The target is an anti-sigma factor antagonist from Actinomycetes, possibly a single domain of it.

Target sequence: MELSLSTYDSGDHTVLEVGGEVDVYTAPRLREKLVELVEQGSRHVVVDLSRVEFLDSTGLGVLVGALKRLRAVNGTFGLVCSHERLLKIFRITALDRVFSLYDSVAAATAADGDPKAPGSYGTDADPKAPKA

Starting nanobody, numbered sequentially: QVQLQESGGGLVQAGGSLRVSCAASGRTSSLISMAWFRQAPGKEREFLAAMGMFGFTDYGDSVRGRFTISRDYAKNSVDLQLDGLRPEDTAVYYCAAVRLRPGKSLLDVEEYWGQGTQVTVSS

None of these binders was made or tested; all structures and binding effects are predictions.

## Candidate 1

What does Ile32 to Phe do in the nanobody's CDR1?

Result: The modelled interface improves, and this becomes the baseline. Ile32 touches target Thr93, yet Phe32 has no lasting contact. The benefit may be indirect: the binder repositions, bringing its Ala35, Val98 and Leu100 against target Ile92, Ile89 and Thr93, respectively.

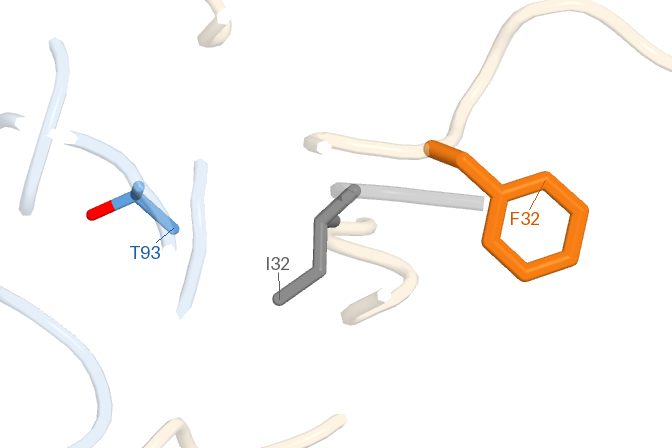
Ile32 to Phe near target Thr93, with the old side chain gray, the new one orange and target residues blue. Only one of the repeated predictions is pictured each time, with dashes for its possible hydrogen bonds; the text counts only contacts that most of the models share.

## Candidate 2

How does Leu107 to Val fare in CDR3?

Result: It is strongly disfavored by the calculation. Leu107 rests against target Glu53, His83 and Leu86; with the shorter valine, no reliable complex emerges. The contacts alone don't explain so large an effect.

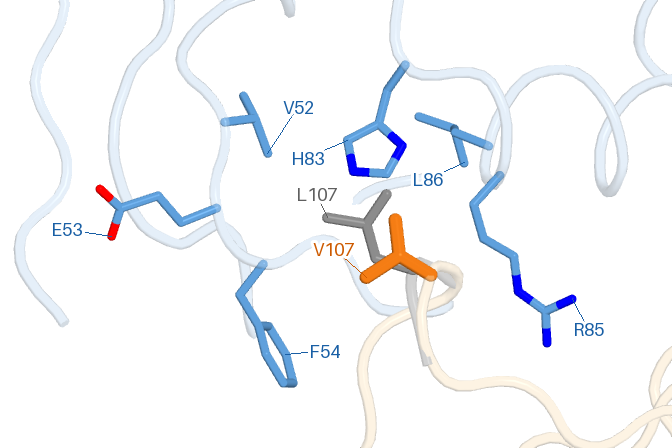
Leu107 to Val beside target Glu53, His83 and Leu86.

## Candidate 3

What follows from Asp58 to Ser in CDR2 with Glu111 to Ile in CDR3?

Result: The pair is computed to be favorable, and both are kept. Ser58 gives up a salt bridge to target Arg97 but touches that residue and Ala94. Ile111 gives up salt bridges to target Arg85 and Lys88, stays against them and Ile92, and adds Ile89. Hydrophobic contact may be worth more here than charge pairing, though neither substitution is isolated.

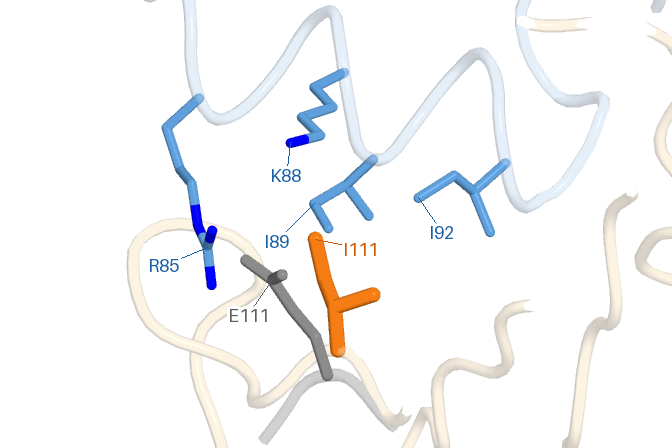
Glu111 to Ile with target Arg85, Lys88, Ile89 and Ile92, the old binder overlaid on the new pose.

## Candidate 4

What about Met51 to Phe and Phe56 to Leu in CDR2, plus Ile111 to Phe?

Result: The modelled interface deteriorates sharply. Position 51 makes no regular contact either way, and Phe111 keeps isoleucine's partners. Leu56 only grazes target Val98, which Phe56 sits against. The binder also moves, losing the hydrogen bond from its Gly103 backbone to target Asp56.

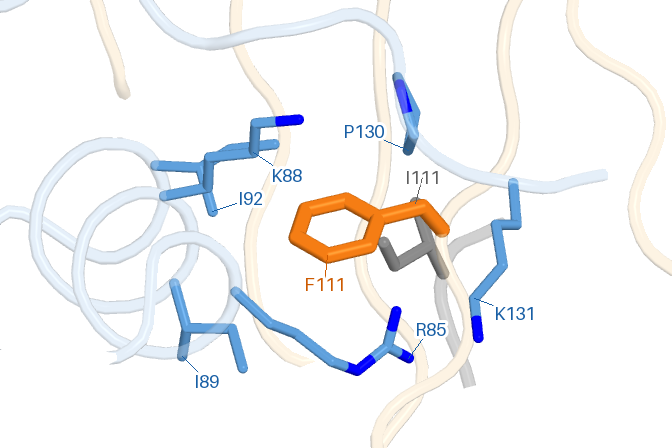
Ile111 to Phe near target Arg85, Lys88, Ile89 and Ile92.

## Candidate 5

How do Ala50 to Asp in CDR2, and Arg101 to Phe and Gly103 to Ser in CDR3, work together?

Result: Binding is far less likely, by the model, which finds no dependable placement. Ala50 lies against target Ile92 and Ala94, a nonpolar spot probably unsuited to a charge. Binder Arg101 and Gly103 make backbone hydrogen bonds to target Ser57 and Asp56, which new side chains might disturb by reshaping the loop.

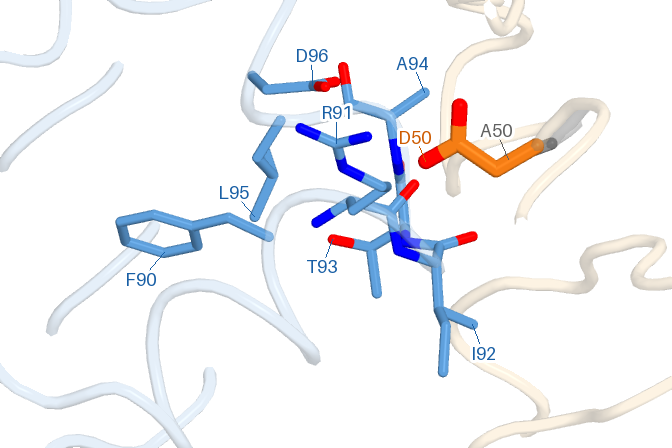
Ala50 to Asp overlaid on the earlier pose, near target Ile92 and Ala94.

## Candidate 6

What happens with Gly103 to Arg and Ser105 to Tyr in CDR3?

Result: This candidate is far inferior by the score, and its docking is uncertain. In the baseline, Gly103 bonds to target Asp56, while Ser105 touches target Phe54 and hydrogen-bonds to the Leu55 backbone. Such a close approach may leave little room for bulk.

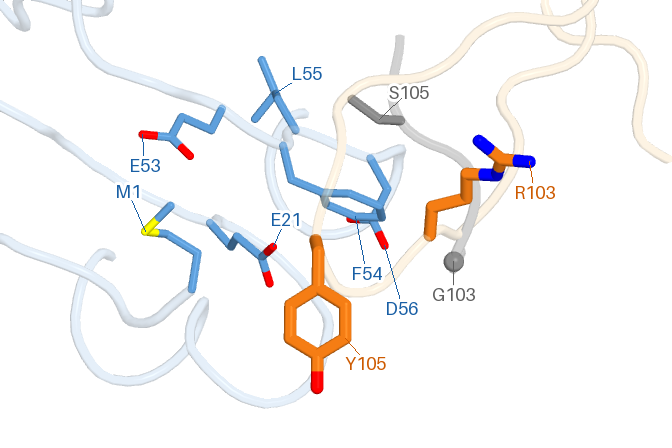
Ser105 to Tyr and Gly103 to Arg overlaid on the earlier pose, beside target Phe54, Leu55 and Asp56.

## Candidate 7

What is the effect of Tyr59 to His in CDR2?

Result: The score is essentially unchanged, so the baseline stays. Tyr59's backbone hydrogen bond to target Arg97 disappears and His59 finds no regular partner, suggesting the bond contributes little.

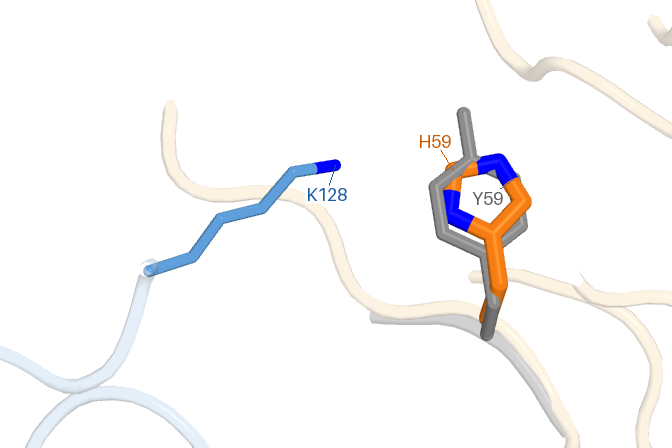
Tyr59 to His with target Lys128, the old binder overlaid on the new pose.

## Candidate 8

How does Leu31 to Val in CDR1 combine with Ile111 to Phe?

Result: The calculation strongly disfavors the combination. Neither residue at 31 holds a target contact. Phe111 keeps target Ile89 and Ile92 but leaves Arg85 and Lys88. As in candidate 4, the binder moves and its Gly103 bond breaks. The shared phenylalanine is a suspect, though it is never tried alone.

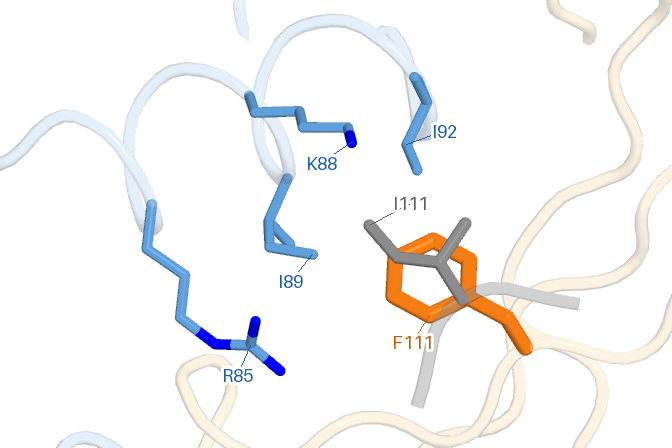
Ile111 to Phe with target Arg85, Lys88, Ile89 and Ile92.

## Candidate 9

What comes of Met34 to Ala in CDR1, with Lys104 to Gln and Leu107 to Val in CDR3?

Result: The trio is superior by the score and forms the new baseline. Positions 34 and 104 only brush the target, before and after. Val107 keeps target His83 and trades Glu53 for Arg85 and Leu86. The binder resettles, its framework Gln39 and Arg45 reaching Ala132 and Pro130 in the target's tail. Since the same valine fares badly in candidate 2, its effect appears to depend on the surrounding sequence.

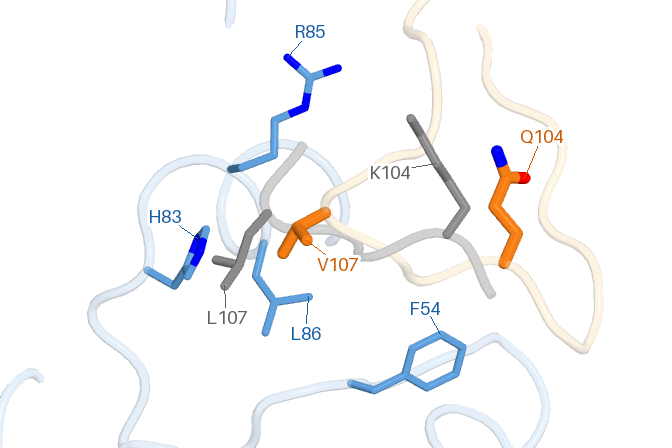
Leu107 to Val and Lys104 to Gln with target Phe54, His83, Arg85 and Leu86, the old binder overlaid on the new pose.

## Candidate 10

What does Ser30 to Gly do in CDR1?

Result: It is computed to be highly unfavorable. Neither residue engages the target, but the binder reorients and its Gln39 and Arg45 lose the target's tail. Glycine may make CDR1 too flexible.

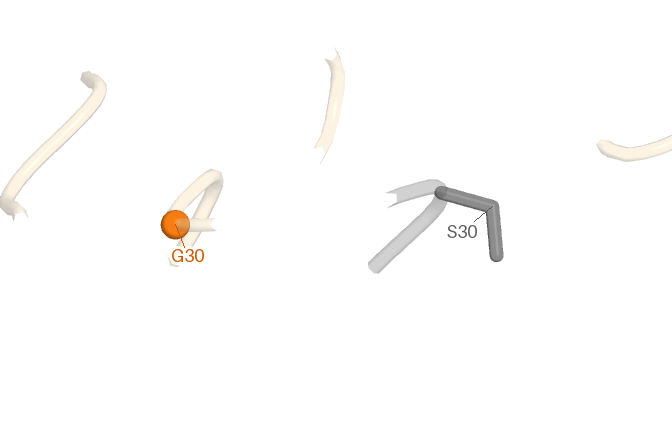
Ser30 to Gly, the old binder overlaid on the new pose, with no target residue close enough to draw.

## Candidate 11

How does Phe32 to Ile fare alongside Val107 to Gly and Val109 to Glu in CDR3?

Result: The modelled interface deteriorates badly, leaving no trustworthy arrangement. Position 32 undoes an earlier gain. Glycine removes the side chain that meets target His83, Arg85 and Leu86, and glutamate puts a charge where Val109 meets target Ile89. Any of the three could be responsible.

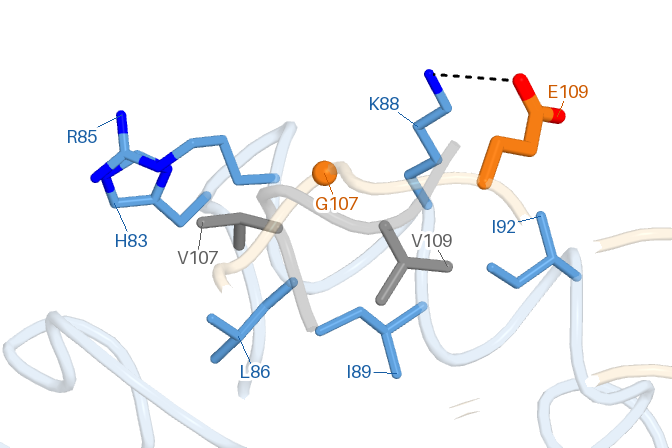
Val107 to Gly and Val109 to Glu near target His83, Arg85, Leu86 and Ile89.

## Candidate 12

What about Phe54 to Ala in CDR2 with Leu100 to Ile in CDR3?

Result: By the model, the binder is much less likely to bind and cannot be placed with confidence. Binder Phe54 covers target Leu60, Gly61, Val64 and Leu95, a hydrophobic patch too broad for alanine. Leu100 makes only glancing contacts, so the missing ring is the likelier cause.

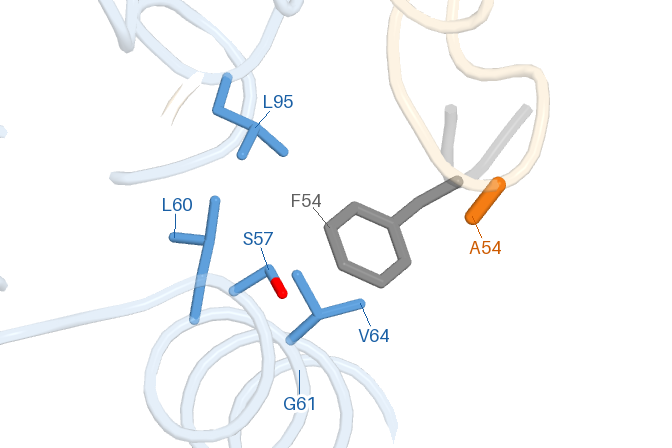
Binder Phe54 to Ala overlaid on the earlier pose, facing target Leu60, Gly61, Val64 and Leu95.

## Candidate 13

What is the effect of Arg99 to Phe in CDR3?

Result: The substitution is heavily disfavored by the calculation. Neither side chain stays in touch with the target, yet binder Phe54 and Phe56 lose target Leu95, and binder Asp61 loses its salt bridge to target Arg97. The contacts don't show how the effect spreads.

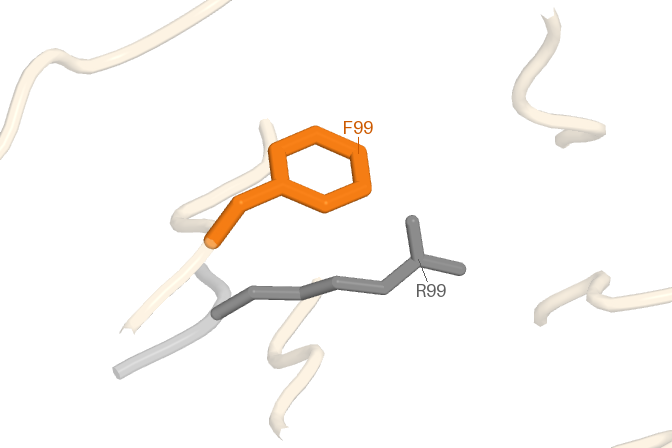
Arg99 to Phe, with no target residue close enough to draw.

## Candidate 14

How does Ser33 to Tyr play out in CDR1?

Result: It is much inferior by the score. Both residues touch target Thr93, and binder Met53 gains contacts there and at target Leu60. However, the backbone bonds from binder Arg101 and Gly103 to target Ser57 and Asp56 vanish, perhaps because the ring crowds CDR3.

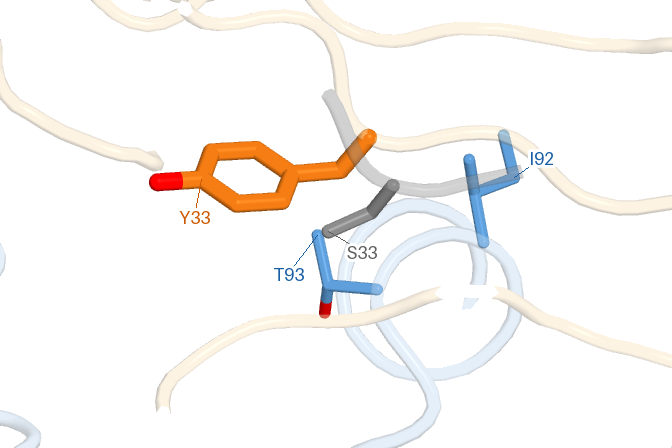
Ser33 to Tyr beside target Ile92 and Thr93.

## Candidate 15

What follows from Ala34 to Leu in CDR1 and Pro102 to Leu in CDR3?

Result: The pair is computed to be very unfavorable, with no convincing complex. Ala34 only skims target Ile92, and Pro102 skims target Asp56, Ser57 and Thr58. Proline may brace the turn between the hydrogen-bonding Arg101 and Gly103, but the two effects cannot be separated.

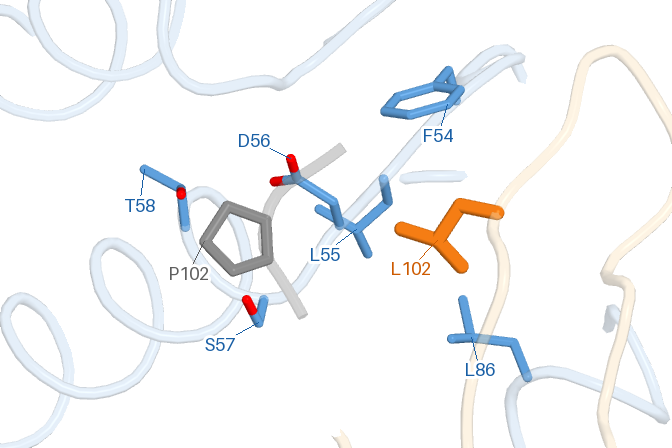
Pro102 to Leu overlaid on the earlier pose, near target Asp56, Ser57 and Thr58.

## Candidate 16

How do Gly52 to Pro in CDR2, and Leu100 to Phe and Glu110 to Leu in CDR3, fare together?

Result: The modelled interface deteriorates greatly. Phe100 sits more fully against target Ser57, Leu60, Ile89 and Thr93, but Leu110 forfeits glutamate's salt bridge to target Lys128. Position 52 stays marginal, while binder Ser33 and Ala35 lose target Thr93 and Ile92. Fuller contact at one position evidently doesn't offset the other changes.

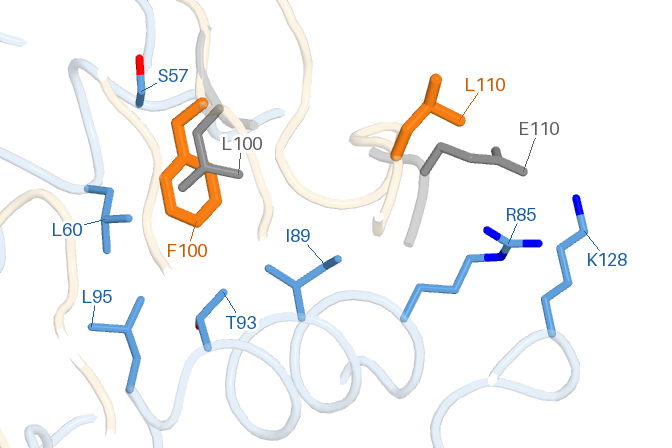
Leu100 to Phe and Glu110 to Leu with target Ser57, Leu60, Ile89, Thr93 and Lys128.

## The final design

Candidate 9 is the best overall, far superior to the start by the score, with a confidently predicted interface. It carries Ile32 to Phe, Met34 to Ala, Asp58 to Ser, Lys104 to Gln, Leu107 to Val and Glu111 to Ile.

Final sequence: QVQLQESGGGLVQAGGSLRVSCAASGRTSSLFSAAWFRQAPGKEREFLAAMGMFGFTSYGDSVRGRFTISRDYAKNSVDLQLDGLRPEDTAVYYCAAVRLRPGQSLVDVEIYWGQGTQVTVSS

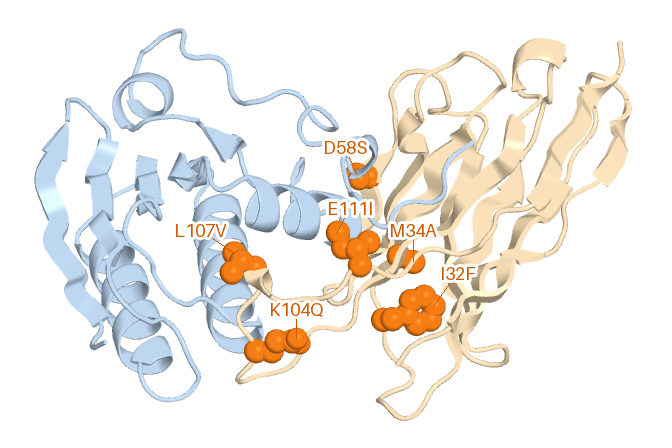
The final complex, target pale blue and binder pale orange, with side chains that differ from the start as orange spheres.

## What this target wants

The predictions favor hydrophobic cover for two helical patches. Aromatic rings at binder 54 and 56 lie over the target's Val64 and Leu95 region. Aliphatic side chains at binder 98, 106, 107, 109 and 111 meet target Leu86, Ile89 and Ile92.

They also favor a CDR3 whose backbone hydrogen-bonds to target Leu55, Asp56 and Ser57, with Pro102, Gly103 and Ser105 retained. Binder Asp61 and Glu110 pair with target Arg97 and Lys128, while the salt bridges from binder 58 and 111 appear dispensable.

The clearest substitutions to avoid, each disfavored alone, are glycine at binder 30, tyrosine at 33 and phenylalanine at 99. Evidence from combinations also cautions against charge at 50 or 109, smaller side chains at 54 or 56, and an aromatic ring at 111.